# Substitutions in a nanobody designed against TrbA

Target, conjugal transfer protein TrbA from Pasteurellaceae: MPYQELIACNVYAIMQSKNISQNALASKMGVSKSTLSLFMNCKTSPRLEFLSKLAFALDTPLSNLFLPQNLDKQAKYYYINLLANKDTTPETNKTTVIIDLTPEQIRKLQTII

Starting nanobody, numbered sequentially along the chain: QVQLQESGGGLVQAGGSLRLSCAASGSTLTPILMDWDRQAPGKQRELVATILEGGIAMYADSVKGRFTISRDNAKNTVYLQMNSLKPEDTAVYYCNAVYLDRRRTPLEYWGQGTQVTVSS

Backbone model:
Amino acid sequence: MPYQELIACNVYAIMQSKNISQNALASKMGVSKSTLSLFMNCKTSPRLEFLSKLAFALDTPLSNLFLPQNLDKQAKYYYINLLANKDTTPETNKTTVIIDLTPEQIRKLQTII
Amino acid sequence: QVQLQESGGGLVQAGGSLRLSCAASGSTLTPILMDWDRQAPGKQRELVATILEGGIAMYADSVKGRFTISRDNAKNTVYLQMNSLKPEDTAVYYCNAVYLDRRRTPLEYWGQGTQVTVSS
Repeated sequence: MPYQELIACNVYAIMQSKNISQNALASKMGVSKSTLSLFMNCKTSPRLEFLSKLAFALDTPLSNLFLPQNLDKQAKYYYINLLANKDTTPETNKTTVIIDLTPEQIRKLQTII
Repeated sequence: QVQLQESGGGLVQAGGSLRLSCAASGSTLTPILMDWDRQAPGKQRELVATILEGGIAMYADSVKGRFTISRDNAKNTVYLQMNSLKPEDTAVYYCNAVYLDRRRTPLEYWGQGTQVTVSS
């Protein structure tokens, strides 16, 4: 189930071991800082092309993004935080809903979005 | 309210084996991960092995190939099988479990530790 969070955690661990900043990684990939940040926070569903660019920029086989690497405390807590902040949006697409809401429902929605 | 109880520690000769157990009680939830840490005298606590909710296991380089983490969900118990033990493995071993509550707040629990001593 939390496969995207595992991939993001592996990327985080590889960045730490190679001392690569998120800004430097985004630059090497040719993507915006915000695009990479959304991926690292599991807010997007990355295509295989994106993961290939990522692996290339990290100078690591693509398979390493999917396989557990060495674990340390920083990577452990990064993984925990991703799971704690996971939203219910499907991994591939967002669904937009337009409905009439009560004031109470609006308050609840604002805490989710 | 979650309690973790380690057992299985003791004195063993180098090259020997030990199996640690950590039983979790006080929650019906499944932890998102469980791990074993160790702390040798005068050293910082280090992460030894982790098992994720999906059964994916991860190990420190110093124990790869010698230690195996596993779990029995029916018993809410995690195990650490330690083979080919070395004097350098002497430490207090701590069990750890992390849960998410209904509000997705991380709750981390530790056991009291069990001593493992490996004689030469």

Nothing here was measured: all structures and effects on binding are computed predictions.

## Trial 1: p.Ile32Val + p.Thr105Ile + p.Glu108Phe

With p.Ile32Val + p.Thr105Ile + p.Glu108Phe, the design ranks about level with the start, which is retained. In CDR1, the shorter Val32 keeps the target's Leu83 but lets go of Ile80. Position 105 in CDR3 has no stable contact either way. Nearby, Phe108 gives up glutamate's salt bridge to target Lys76 and hydrogen bond to Tyr77, lying against Tyr77 and Ile80 instead. Binder Asn96 also loses its hydrogen bond to Lys76. New nonpolar contact may offset these losses.

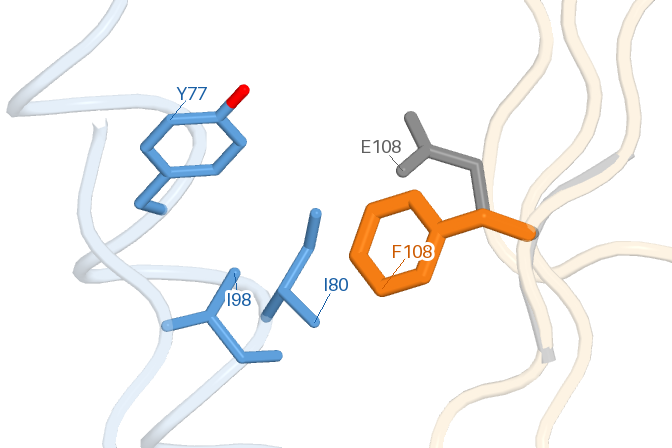
p.Glu108Phe near target Tyr77, Ile80 and Ile98, with the old binder overlaid on the new pose (old side chain gray, new orange, target blue). Here and below, any dashes link polar atoms that lie close in one sampled model; a bond that most other predictions lack is treated as absent in the text.

## Trial 2: p.Gly54Pro

The CDR2 substitution p.Gly54Pro ranks lower than the start. Gly54 has no lasting contact with the target, yet the variant cannot be placed reliably. Proline restricts backbone angles that glycine allows, so the cost may lie in loop shape.

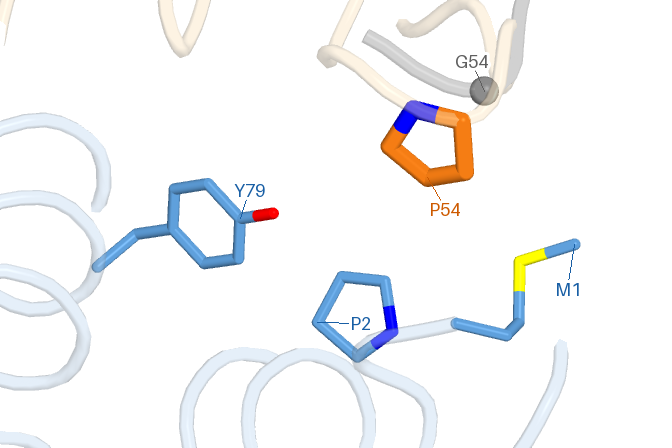
p.Gly54Pro near target Met1, Pro2 and Tyr79.

## Trial 3: p.Glu53Ser

Next door, p.Glu53Ser is computed to be unfavorable and is dropped. The binder's Glu53 does not consistently touch the target, and the serine variant has no dependable pose, so the contacts leave this result unexplained.

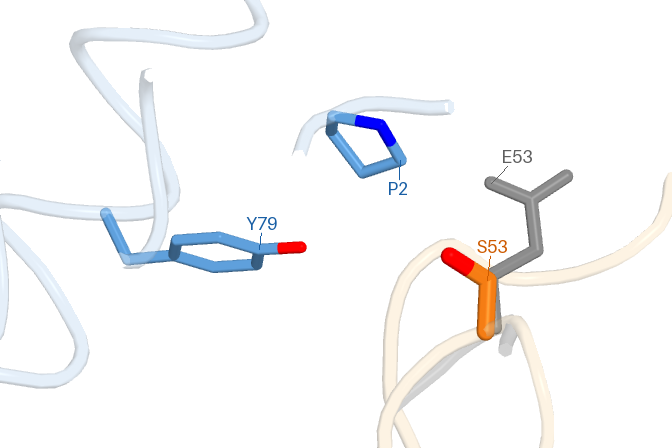
p.Glu53Ser overlaid on the earlier pose, near target Pro2 and Tyr79.

## Trial 4: p.Leu100Gly

The modelled interface deteriorates sharply with p.Leu100Gly. In CDR3, Leu100 covers Leu83 and Ala84 on a target helix; with glycine, the binder's placement becomes uncertain. Removing the side chain probably uncovers this hydrophobic patch and may loosen the loop.

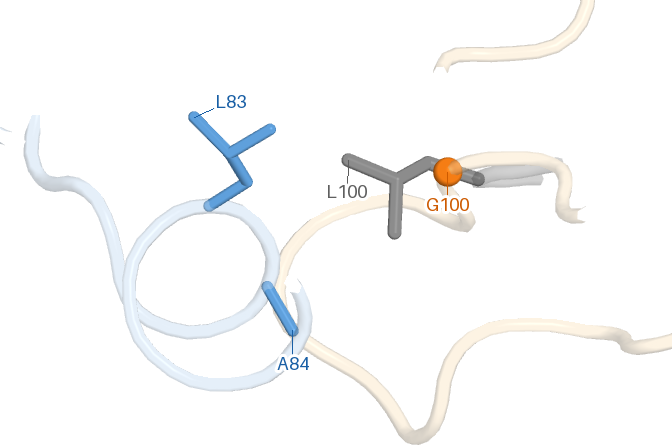
p.Leu100Gly overlaid on the earlier pose, beside target Leu83 and Ala84.

## Trial 5: p.Asn96Asp

The ranking is essentially unchanged by p.Asn96Asp, so Asn96 stays. At the base of CDR3, a hydrogen bond to target Lys76 becomes a salt bridge. That lysine already pairs with the binder's Asp35 and Glu108, so another negative charge may add little.

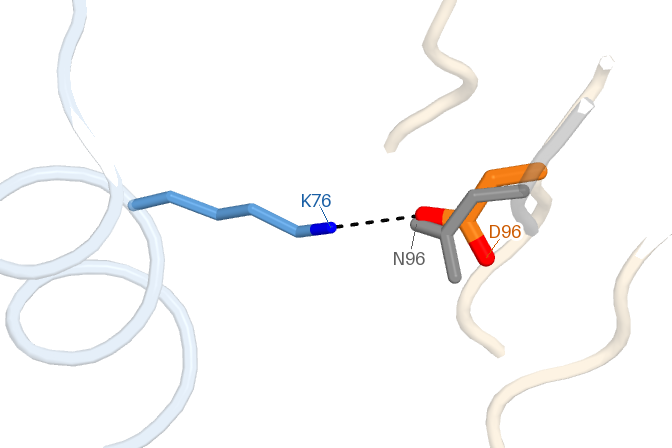
p.Asn96Asp beside target Lys76.

## Trial 6: p.Ile56Phe

p.Ile56Phe is predicted to impair binding and is set aside. In CDR2, Ile56 rests on the target's Pro68. The larger ring keeps that contact and reaches Met1 and Leu6, while binder Leu47 gains contact with Lys76. These additions do not explain the decline, but they show that touching more of the target is not always favored.

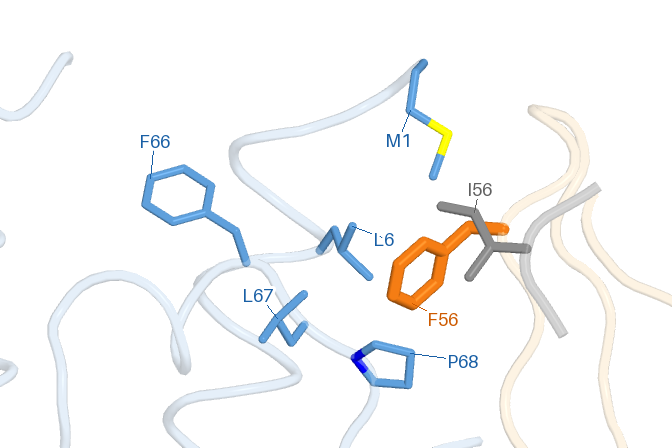
p.Ile56Phe among target Met1, Leu6, Phe66, Leu67 and Pro68.

## Trial 7: p.Leu33Asp

The p.Leu33Asp variant ranks far lower than the start. In CDR1, Leu33 sits against target Lys76 and Ile80, whereas aspartate yields no trustworthy pose. A nearby lysine can seem to invite an acid, but much of its side chain is hydrocarbon, and burying a charge beside Ile80 is likely to be costly.

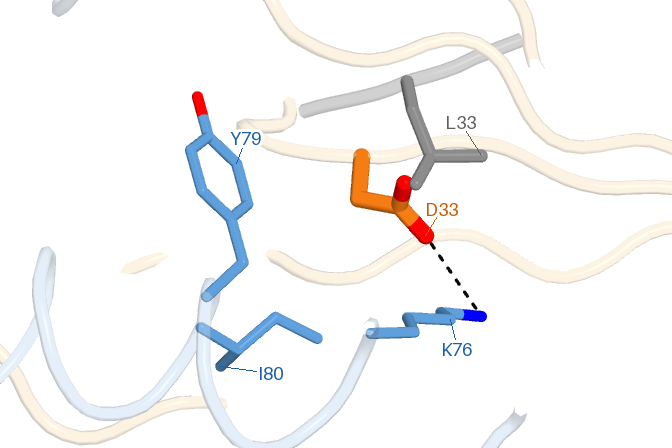
p.Leu33Asp near target Lys76, Tyr79 and Ile80.

## Trial 8: p.Leu100Val

p.Leu100Val is computed to be strongly unfavorable, and Leu100 remains. Leucine's fit against target Leu83 and Ala84 gives way to an unresolved pose. Valine is hydrophobic too, but shorter and branched closer to the backbone. Together with the glycine result, this suggests that the position needs leucine's reach.

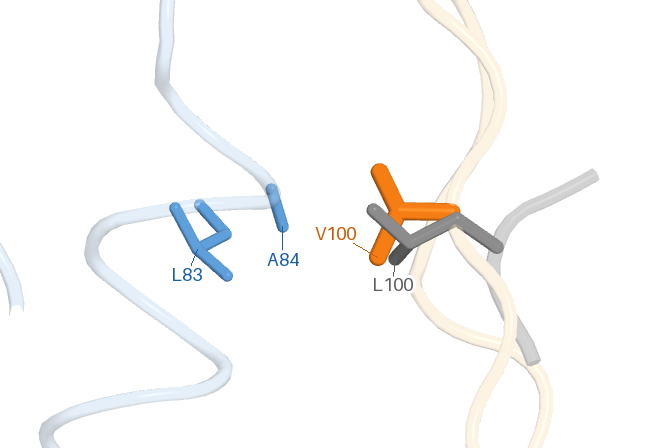
p.Leu100Val near target Leu83 and Ala84.

## Trial 9: p.Leu33Phe + p.Thr50Tyr + p.Glu108Phe

The combination p.Leu33Phe + p.Thr50Tyr + p.Glu108Phe ranks higher and becomes the best design so far. Phe33 keeps target Lys76 and exchanges Ile80 for Leu71 and Tyr79. In CDR2, Tyr50 preserves threonine's contact with Leu71 and adds a hydrogen bond to the target's Gln69 backbone. Phe108 abandons the polar bonds to Lys76 and Tyr77 and meets target Ile80 and Ile98.

Elsewhere, binder Met58 gains Gln69 and Asn70, and Pro106 gains target Thr96. Binder Leu47 leaves Leu71, and Asn96 loses its bond to Lys76. The rings at 33 and 50 plausibly fill the space between the target's loop and helix, but no single substitution can be credited.

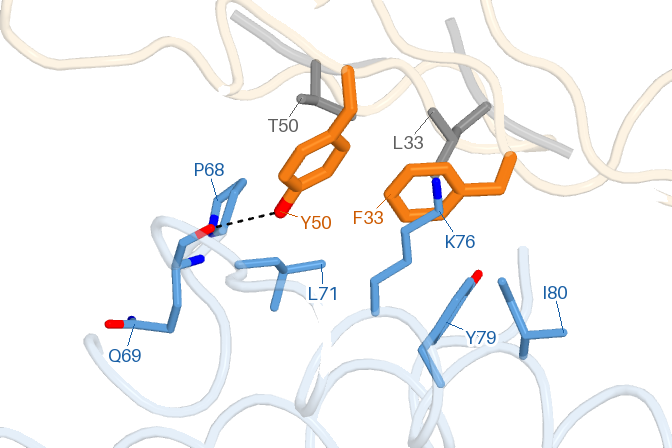
p.Leu33Phe and p.Thr50Tyr with target Pro68, Gln69, Leu71, Lys76, Tyr79 and Ile80.

## Trial 10: p.Gly54Pro

On this new background, p.Gly54Pro ranks lower than the best design so far. Glycine only grazes target Met1, and proline only grazes Tyr79. Binder Leu52 and Ile56 lose Met1, although Ile56 gains Leu6, and Leu47 and Met58 gain Leu71. As in trial 2, proline may constrain CDR2 unfavorably, so glycine stays.

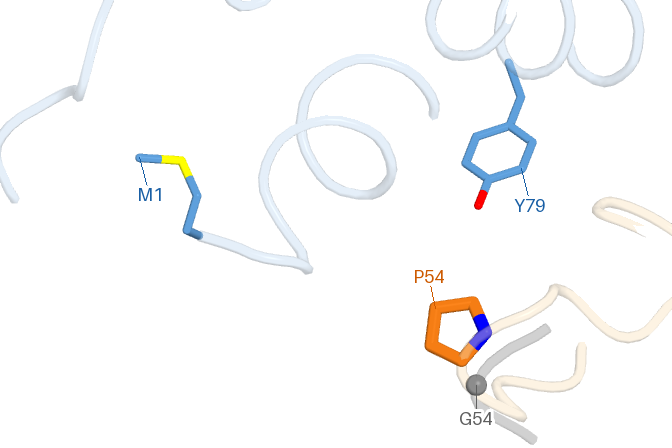
p.Gly54Pro near target Met1 and Tyr79.

## Trial 11: p.Val98Tyr

p.Val98Tyr is predicted to improve binding and is carried forward. In CDR3, Val98 touches only target Ile80, while tyrosine also spans Lys73, Lys76 and Tyr77. Its broad ring probably suits a helix face made of lysine stems and an aromatic side chain.

Other binder residues adjust: Ile32 gains Tyr79, Phe33 gains Ile80, and Asp35 nestles against Lys76. Leu52 loses Met1, and Arg104 loses its contact and backbone hydrogen bond with target Lys86.

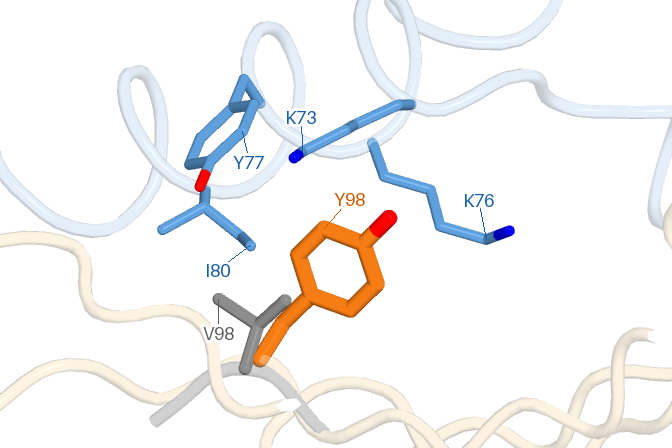
p.Val98Tyr with target Lys73, Lys76, Tyr77 and Ile80, the old binder overlaid on the new pose.

## Trial 12: p.Tyr50His

Predicted binding is severely impaired by p.Tyr50His, so Tyr50 is kept. The tyrosine lies against target Leu71 and Lys76 while hydrogen bonding to the Gln69 backbone; the histidine variant finds no convincing placement. A smaller, more polar ring may be unable to do both jobs.

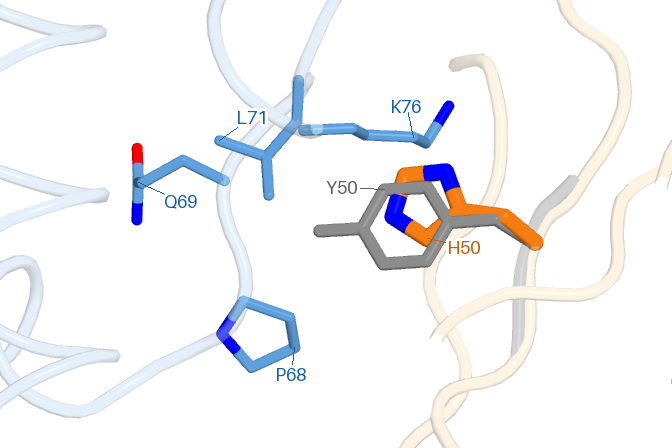
p.Tyr50His overlaid on the earlier pose, near target Pro68, Gln69, Leu71 and Lys76.

## Trial 13: p.Phe33Ile + p.Tyr98Phe + p.Arg104Leu

Together, p.Phe33Ile + p.Tyr98Phe + p.Arg104Leu rank far lower than the best design so far, and no reliable pose emerges. Isoleucine removes the ring that bridges target Leu71, Lys76, Tyr79 and Ile80. Phenylalanine at 98 removes a hydroxyl from the ring beside Lys73 and Tyr77. Leu104 cannot supply the side-chain hydrogen bonds available to arginine, which in CDR3 bonds to the backbone of target Leu83 and Ala84. Any of these could contribute.

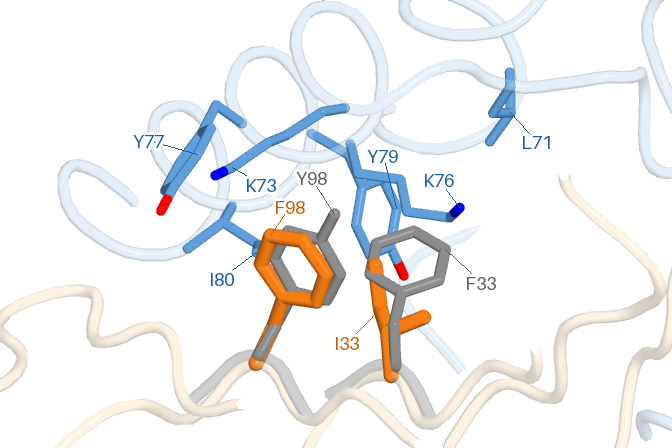
p.Tyr98Phe and p.Phe33Ile overlaid on the earlier pose, with target Leu71, Lys73, Lys76, Tyr77, Tyr79 and Ile80.

## Trial 14: p.Leu52Pro

p.Leu52Pro is computed to be roughly neutral and is not adopted. In CDR2, Leu52 touches target Tyr79, while proline has no persistent partner. Contacts from binder Asp35 to Lys76, Ile56 to Met1 and Met58 to Gln69 also recede, but Arg104 gains a salt bridge to target Asp87. Either that compensates, or the leucine contributes little.

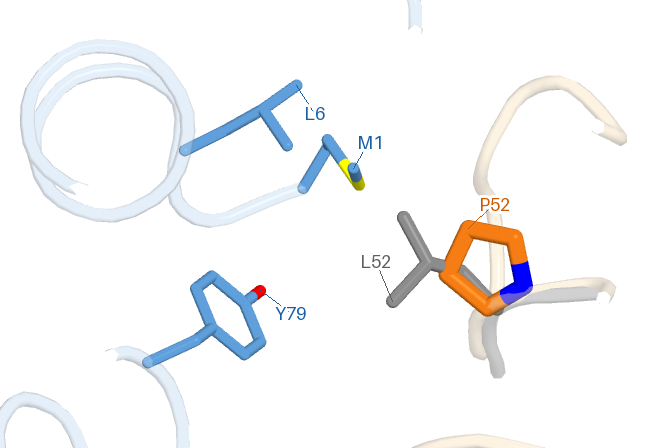
p.Leu52Pro near target Met1, Leu6 and Tyr79.

## Trial 15: p.Tyr98Val + p.Pro106Phe + p.Phe108Tyr

With p.Tyr98Val + p.Pro106Phe + p.Phe108Tyr, the modelled interface deteriorates greatly, and all three are discarded. Beforehand, Tyr98 spans the target helix, Pro106 fits against Tyr77 and Ile80, and Phe108 touches Lys73; afterward, the pose is undefined. Reverting to Val98 undoes the gain of trial 11 and probably accounts for part of the drop. The effects of the other two CDR3 substitutions cannot be separated.

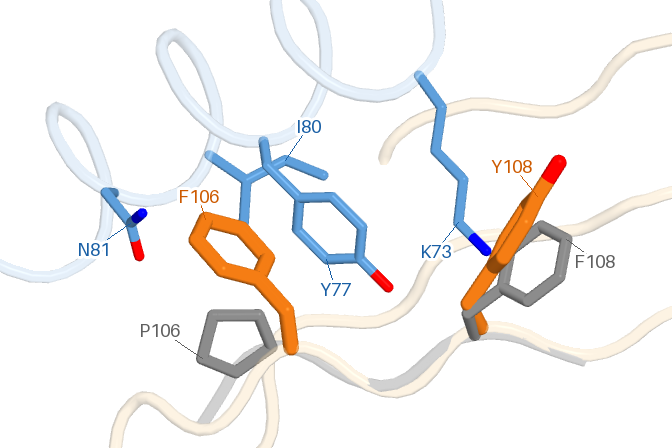
p.Pro106Phe and p.Phe108Tyr overlaid on the earlier pose, near target Lys73, Tyr77, Ile80 and Asn81.

## Trial 16: p.Phe33Asp

p.Phe33Asp is computed to be highly unfavorable, so Phe33 stays. The ring sits among target Leu71, Lys76, Tyr79 and Ile80, and without it the binder has no credible placement. Aspartate has now fared poorly in place of both leucine and phenylalanine, which suggests that this site needs a nonpolar occupant.

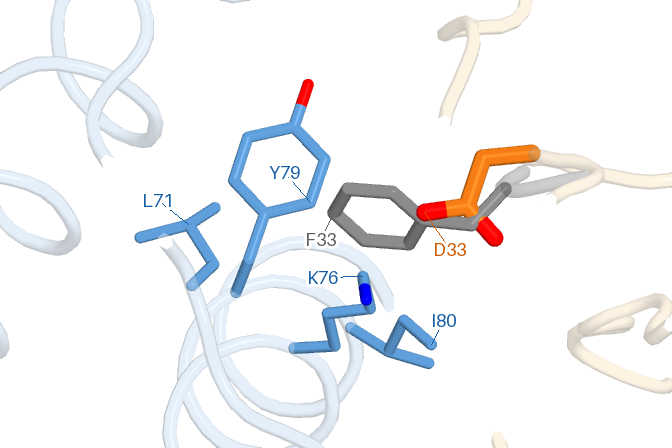
p.Phe33Asp overlaid on the earlier pose, among target Leu71, Lys76, Tyr79 and Ile80.

## Trial 17: p.Phe108Asp

The modelled interface improves with p.Phe108Asp, and the substitution is kept. Phe108 merely leans on target Lys73. Aspartate forms a salt bridge with that lysine and contacts Tyr77, with hydrogen bonds involving both side chain and backbone. Binder Pro106 gains Asn81, while Asp35 eases away from Lys76 without losing its salt bridge, and Leu100 leaves Leu83. With Tyr98 now covering the helix, position 108 seems better used for polar bonds than for another ring.

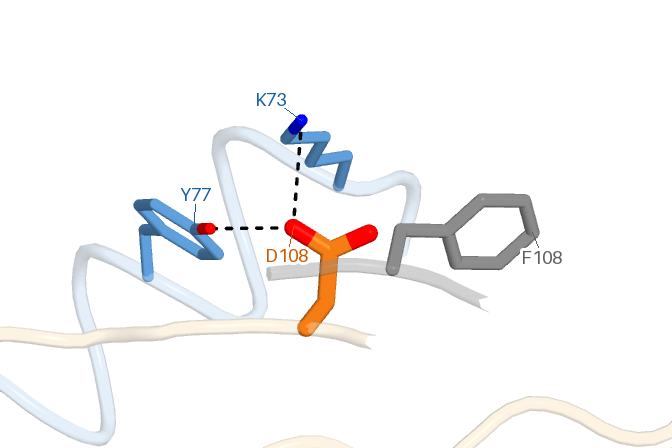
p.Phe108Asp with target Lys73 and Tyr77.

## The final design

The best design overall comes from trial 17 and carries p.Leu33Phe + p.Thr50Tyr + p.Val98Tyr + p.Glu108Asp relative to the start. It ranks far higher than the starting nanobody, and its interface is predicted with confidence.

Final sequence: QVQLQESGGGLVQAGGSLRLSCAASGSTLTPIFMDWDRQAPGKQRELVAYILEGGIAMYADSVKGRFTISRDNAKNTVYLQMNSLKPEDTAVYYCNAYYLDRRRTPLDYWGQGTQVTVSS

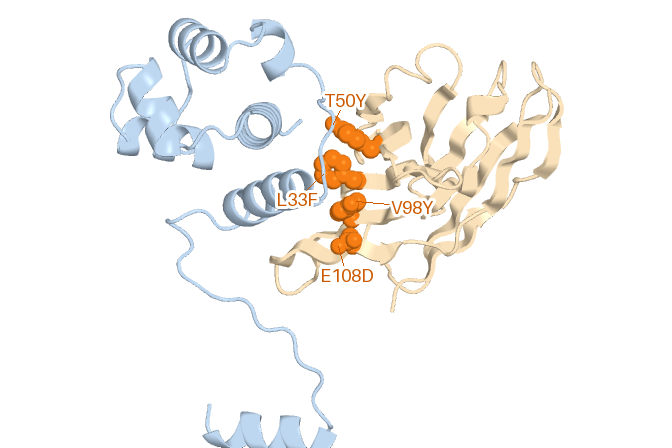
The final complex, with the target pale blue, the binder pale orange and side chains that differ from the start as orange spheres.

## What this target wants from a binder

The predictions favor covering the target's helical face from Lys73 to Ala84, along with the adjoining loop from Pro68 to Leu71. Aromatic binder residues carry the center. Phe33 lies among Leu71, Lys76, Tyr79 and Ile80, Tyr50 reaches the Gln69 backbone, and Tyr98 spans Lys73, Lys76 and Tyr77. Leu100 supplies hydrophobic reach toward Ile80 and Ala84, supported by Ile32 and Pro106.

Charges appear to suit places where they can pair directly: binder Asp108 with target Lys73, Asp35 with Lys76, and Arg104 with Asp87. Of these, only Asp108 was tested alone.

The predictions disfavor aspartate at binder position 33, shorter side chains at 100 and histidine at 50. In CDR2, they also favor keeping Glu53, Gly54 and Ile56 over serine, proline and phenylalanine, respectively.